Engineer: The target is a DUF2452 domain-containing protein from Verrucomicrobiota, possibly a single domain of it.

Its sequence is: MTDNTETPSRAFMPYPVSTLSPPIIPNDLSSFKSRGISEVQRDLQQKLRELREQYLQAIDHFNWNKLVYEASIQFEPVVGQTYYLYAMSRGNVLSMIAPHEWPMRHLATVRLNIDRQWKVEALGATVDSHELFGTVSTAGSSM

The starting minibinder is: SEEVAMAILMAAARLEAKSNRLDDFDEMERLKQRVLRALRRAIRRVAPPEDVDEDIARGERIIRRIAREIRAKKREEQRLRRRGRGRGA

Where does it sit?

Analyst: Its first and third helices lie against a site made largely of loops, including target Met88, Met96, Ile97, Trp102 and Met104, alongside Glu101. Every residue we discuss from Gln74 upward is the target's; lower numbers are the binder's. All structures and binding outcomes here come from computational prediction, not measurement.

Engineer: What comes of changing alanine 5 to leucine and arginine 65 to glutamine?

Analyst: A large predicted loss. Leu5 reaches target Met88, but neutral Gln65 cannot keep arginine's salt bridge to Glu101. Either the added bulk or the missing charge could be responsible.

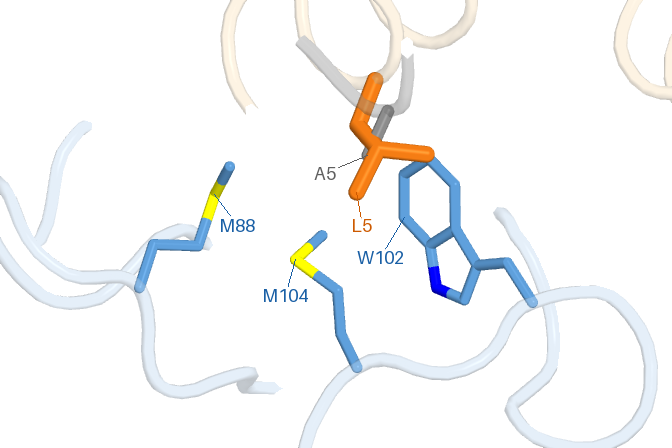
Alanine 5 to leucine beside Met88, Trp102 and Met104, with the old side chain gray, the new one orange and target residues blue. Dashes in these pictures mark polar contacts in a single prediction; the text goes by what most predictions agree on, which may be fewer bonds.

Engineer: How about leucine 9 to methionine with isoleucine 62 to tyrosine?

Analyst: Predicted binding is greatly reduced, and the binder has no reliable placement. Leu9 originally rests against target Val93, Ser95 and Trp102, and Ile62 against Ile97 and Glu101. Longer or bulkier replacements may fit poorly.

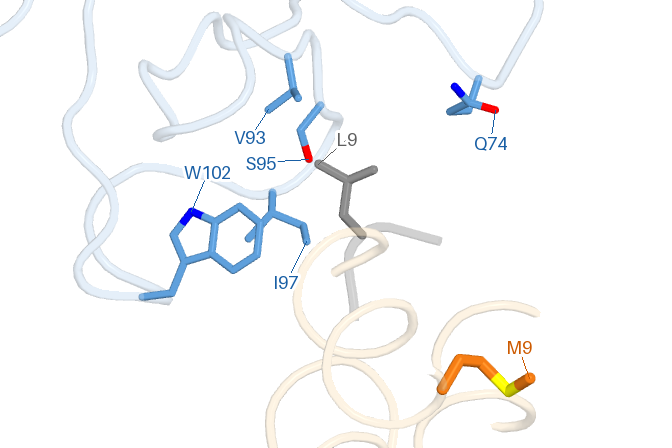
Leucine 9 to methionine, overlaid on the earlier pose near target Val93, Ser95 and Trp102.

Engineer: And leucine 9 to lysine with glutamate 16 to arginine?

Analyst: This step is predicted to impair binding severely. The pose is uncertain, but lysine would bring a charge to leucine's largely hydrophobic patch, while arginine reverses the charge beside target Met96.

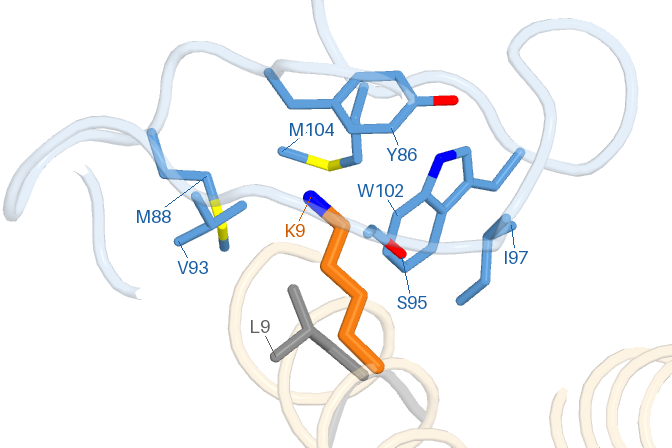
Leucine 9 to lysine, overlaid on the earlier pose near target Val93, Ile97 and Trp102.

Engineer: What about glutamate 16 to methionine and arginine 65 to glutamine?

Analyst: The predicted effect is strongly negative. Met16 keeps the contact with target Met96 and adds Phe75, but Gln65 lets go of Glu101. The extra hydrophobic packing apparently does not make up for the salt bridge.

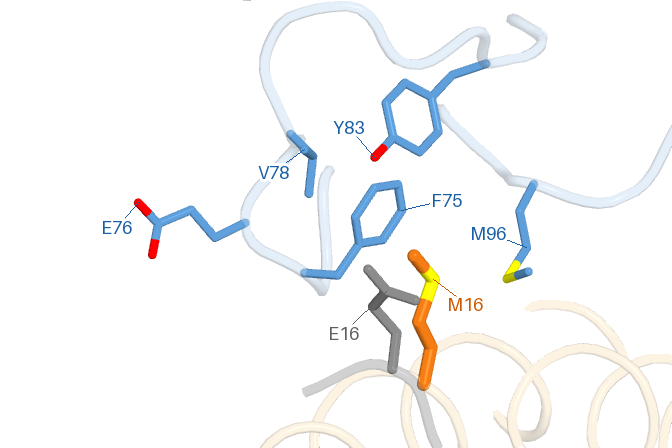
Glutamate 16 to methionine near target Phe75, Tyr83 and Met96.

Engineer: Suppose we change arginine 58 to aspartate and isoleucine 70 to glutamine.

Analyst: Predicted binding is sharply reduced, with no dependable pose. Arg58 only grazes target Glu101 and Ile70 has no consistent partner, so the old contacts explain little. Aspartate might repel Glu101.

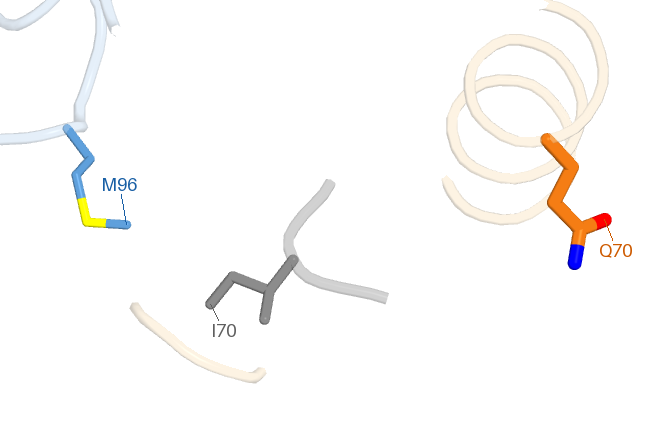
Isoleucine 70 to glutamine, overlaid on the earlier pose near target Met96.

Engineer: What follows from alanine 12 to threonine and arginine 65 to tyrosine?

Analyst: A large predicted loss. Where Ala12 just brushes target Met96, Thr12 rests against Ile97. Tyr65, however, makes no lasting contact, again suggesting that the charge pairing with Glu101 matters.

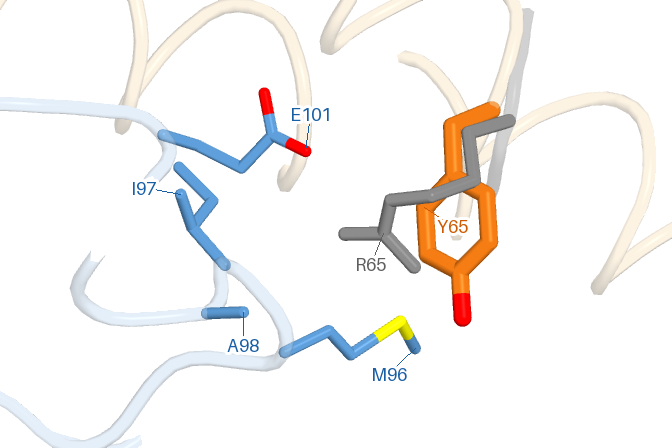
Arginine 65 to tyrosine near target Met96, Ile97 and Glu101.

Engineer: And alanine 5 to serine with isoleucine 70 to leucine?

Analyst: Predicted binding is improved, and this becomes the parent sequence. Ser5, small like alanine, still sits against target Trp102 and Met104, and neither residue at 70 holds a steady contact. The contacts do not explain the gain.

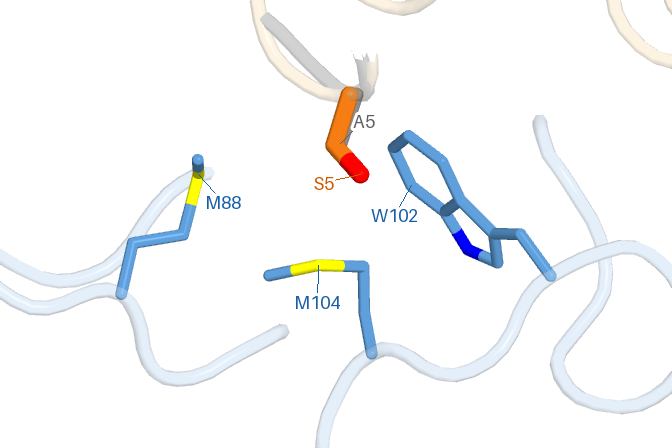
Alanine 5 to serine beside target Met88, Trp102 and Met104.

Engineer: From that parent sequence, what about isoleucine 8 to valine and isoleucine 62 to phenylalanine?

Analyst: The pair is predicted to diminish binding greatly, leaving the pose unresolved. Valine shortens a side chain that scarcely reaches target Ile97 and Trp102, while phenylalanine may crowd the place Ile62 occupies against Ile97 and Glu101.

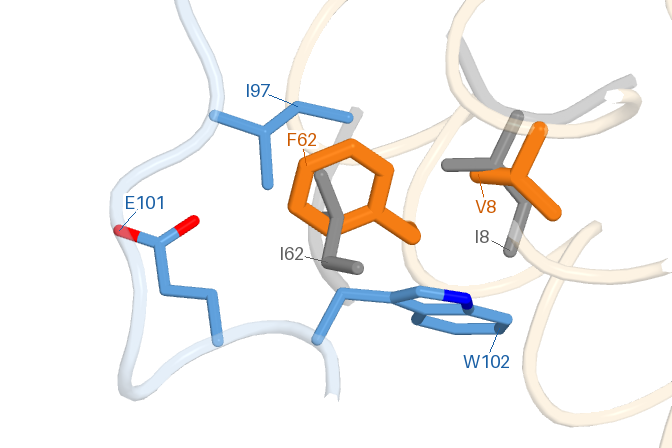
Isoleucine 62 to phenylalanine and isoleucine 8 to valine near target Ile97, Glu101 and Trp102.

Engineer: How do glutamate 2 to phenylalanine and isoleucine 66 to tyrosine fare?

Analyst: The predicted effect is strongly negative, with no trustworthy placement. Glu2 hydrogen-bonds to the backbone and side chain of target Ser89, which a phenyl ring cannot do. Tyrosine may also be too large where Ile66 meets Met96.

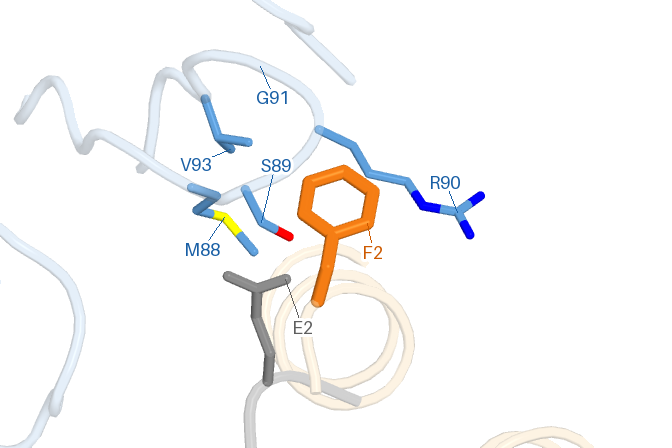
Glutamate 2 to phenylalanine near target Met88, Ser89 and Arg90.

Engineer: And arginine 58 to tryptophan with arginine 65 to tyrosine?

Analyst: Predicted binding is much reduced. Trp58 lies against target Trp102 and Pro103, where arginine makes only glancing contacts. Tyr65 touches Glu101 but loses the salt bridge and a hydrogen bond to the Met96 backbone, which may outweigh the new packing.

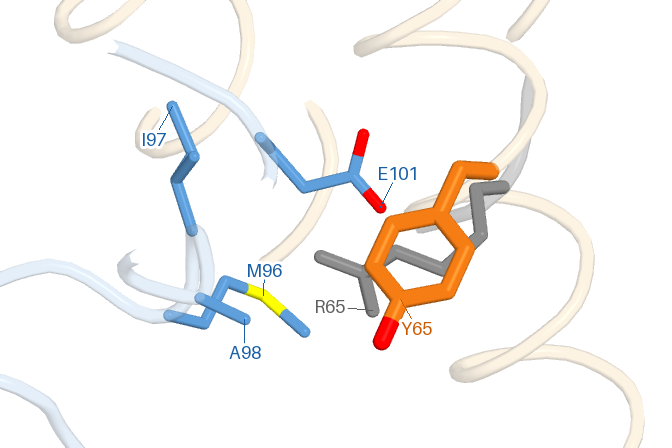
Arginine 65 to tyrosine beside target Met96, Ala98 and Glu101.

Engineer: What about serine 5 to alanine and methionine 10 to asparagine?

Analyst: This step is predicted to boost binding, and both changes enter the parent sequence. Ala5 keeps serine's partners, while the shorter Asn10 nearly leaves target Gln74. Elsewhere, binder Leu9 gains Met88 and Ile97, and Glu69 hydrogen-bonds to Gln81. The helices may seat better, though neither change can be credited alone.

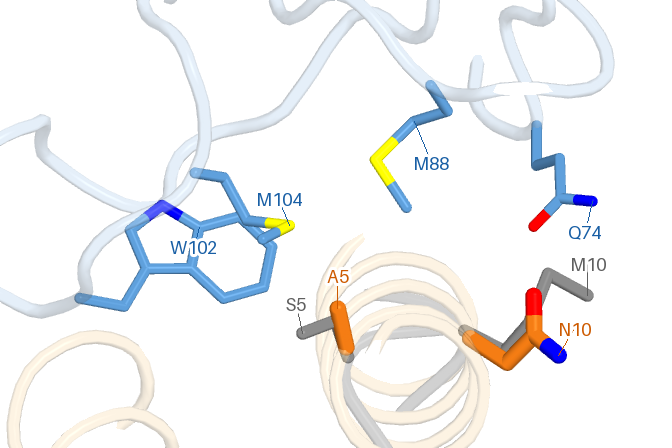
Serine 5 to alanine and methionine 10 to asparagine near target Gln74, Trp102 and Met104.

Engineer: Then isoleucine 8 to threonine with glutamate 69 to arginine?

Analyst: A large predicted loss. Thr8 still touches target Trp102, and Arg69 trades the Gln81 hydrogen bond for a salt bridge to Glu101. Binder Arg65 loses its bond to the Met96 backbone, so the new bridge may disturb its neighbours.

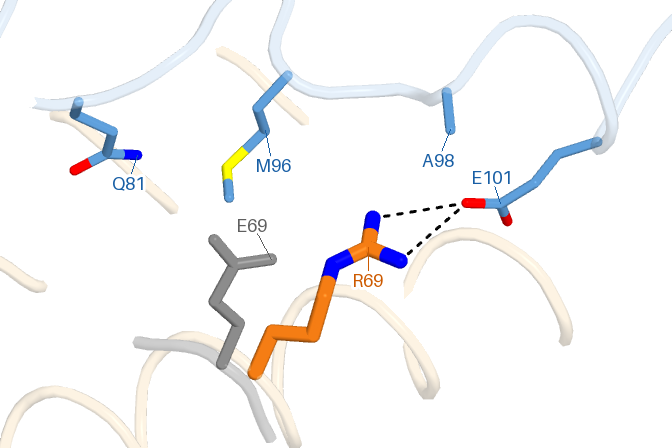
Glutamate 69 to arginine near target Gln81, Met96 and Glu101.

Engineer: How about leucine 9 to proline and arginine 58 to methionine?

Analyst: Predicted binding is reduced. Met58 adds target Pro103 to the Trp102 contact, but Pro9 gives up Met88 and Val93. Proline also lacks a backbone amide hydrogen and may distort the helix.

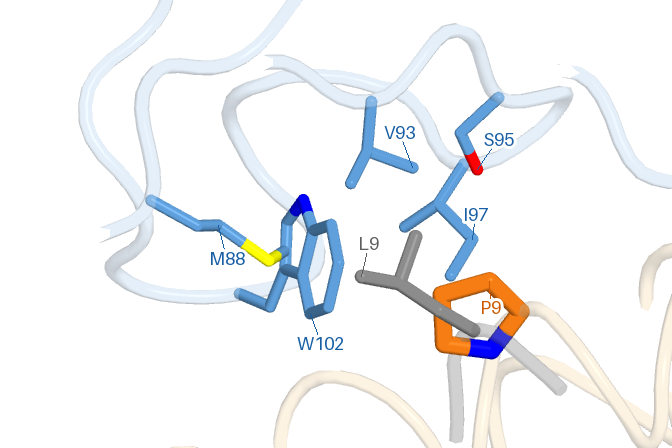
Leucine 9 to proline near target Met88, Val93, Ile97 and Trp102.

Engineer: And alanine 5 to threonine with leucine 70 to isoleucine?

Analyst: Together they are predicted to impair binding severely, and no clear pose emerges. In the parent sequence, Ala5 meets target Trp102 and Met104, and Leu70 now reaches Met96. Both replacements branch next to the backbone, which may suit these helical positions less well.

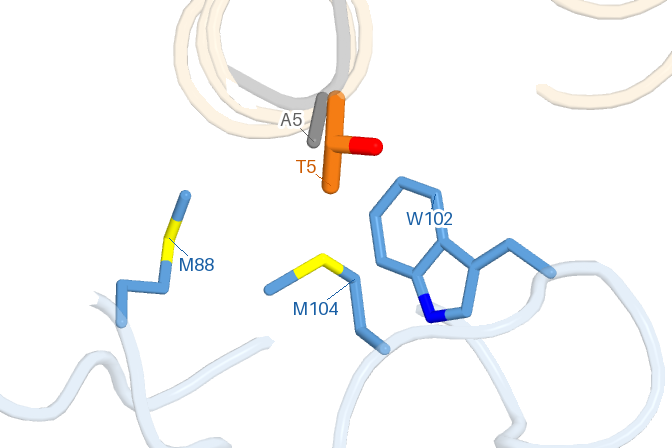
Alanine 5 to threonine beside target Met88, Trp102 and Met104.

Engineer: What do glutamate 16 to leucine and leucine 70 to tyrosine do?

Analyst: Their predicted effect is negative. Glu16 by now lies against target Phe75, Tyr83 and Met96 and hydrogen-bonds to Tyr83. Leucine cannot make that bond and keeps only Met96, while Tyr70 loses its Met96 contact.

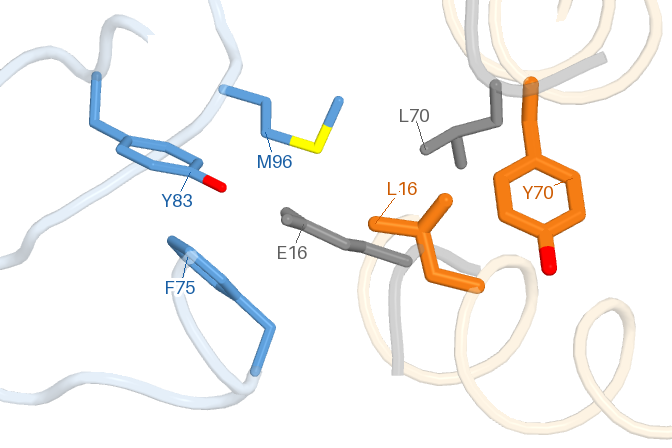
Glutamate 16 to leucine and leucine 70 to tyrosine near target Phe75, Tyr83 and Met96.

Engineer: What about alanine 5 to tryptophan and arginine 65 to lysine?

Analyst: Predicted binding is greatly reduced. Lys65 preserves the salt bridge to target Glu101 but not the Met96 backbone bond. Trp5 adds Pro103, yet binder Leu9 loses Met88 and Ile97, as though the large ring displaces the helix.

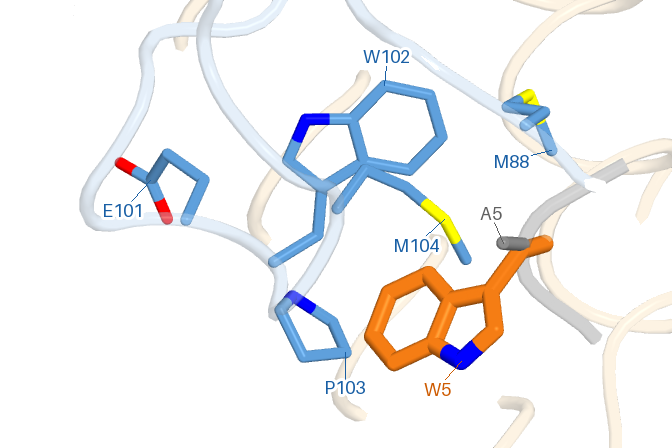
Alanine 5 to tryptophan beside target Trp102, Pro103 and Met104.

Engineer: And glutamate 2 to alanine with arginine 58 to glutamate?

Analyst: A large predicted loss, without a reliable pose. Alanine's methyl group cannot hydrogen-bond to target Ser89. Glutamate replaces an arginine resting on Trp102 and might be repelled by nearby Glu101.

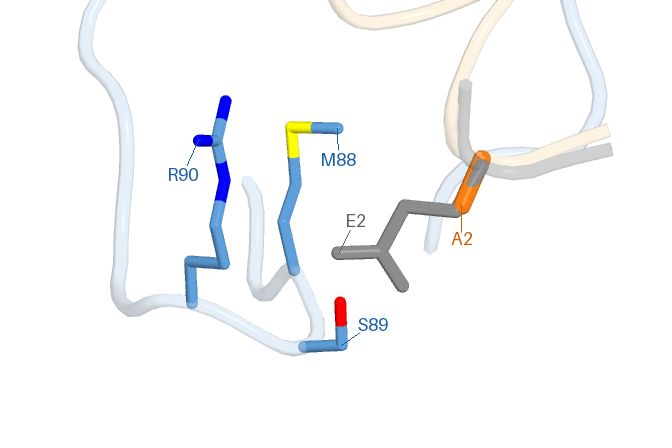
Glutamate 2 to alanine near target Met88, Ser89 and Arg90.

Engineer: How about glutamate 16 to serine and arginine 65 to alanine?

Analyst: This step is predicted to diminish binding sharply. Ser16 keeps target Met96 but loses Phe75 and Tyr83, and Ala65 forfeits the bonds to Glu101 and Met96. Both seem too short to reach those partners.

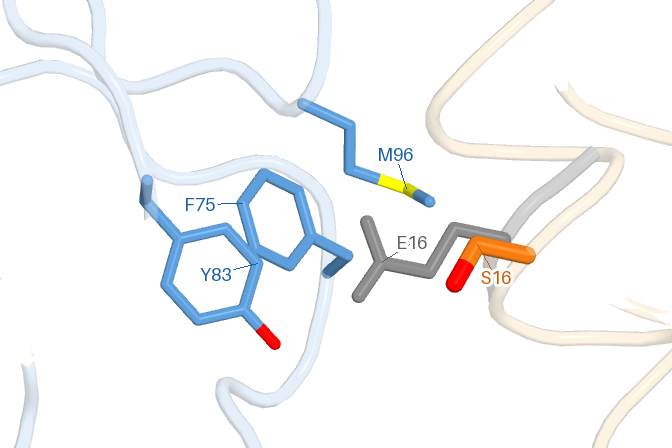
Glutamate 16 to serine near target Phe75, Tyr83 and Met96.

Engineer: Which design ranks highest overall?

Analyst: The parent sequence carrying methionine 10 to asparagine and isoleucine 70 to leucine. Its predicted binding is greatly improved over the start, and its interface is modelled with confidence.

Its sequence is: SEEVAMAILNAAARLEAKSNRLDDFDEMERLKQRVLRALRRAIRRVAPPEDVDEDIARGERIIRRIARELRAKKREEQRLRRRGRGRGA

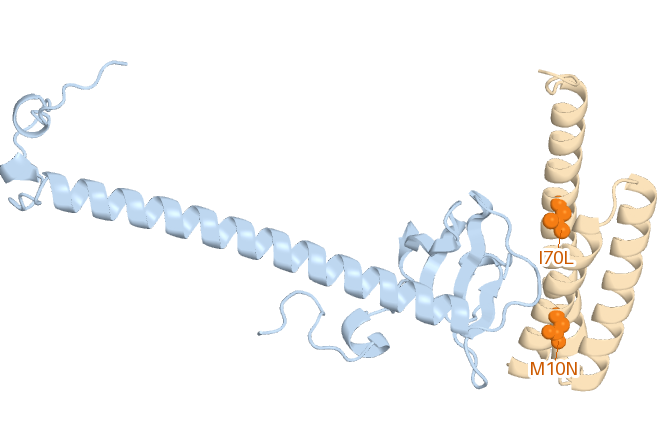
The final complex, with the target pale blue, the binder pale orange and side chains differing from the start as orange spheres.

Engineer: So what does this target want from a binder?

Analyst: Changes come in pairs, so individual preferences are inferences. On the first helix, the predictions favor Glu2 hydrogen-bonding to target Ser89, a small residue at 5 against Trp102 and Met104, leucine at 9 among Met88, Val93, Ile97 and Trp102, and Glu16 reaching Tyr83. On the third, they favor aliphatic side chains at 62, 66 and 70 over target Met96 and Ile97, Glu69 bonding to Gln81, and Arg65 engaging both Glu101 and the Met96 backbone. They argue against replacing Arg65, adding bulk at 5, or placing charge or proline at 9, acids at 58 or aromatic rings at 62, 66 and 70.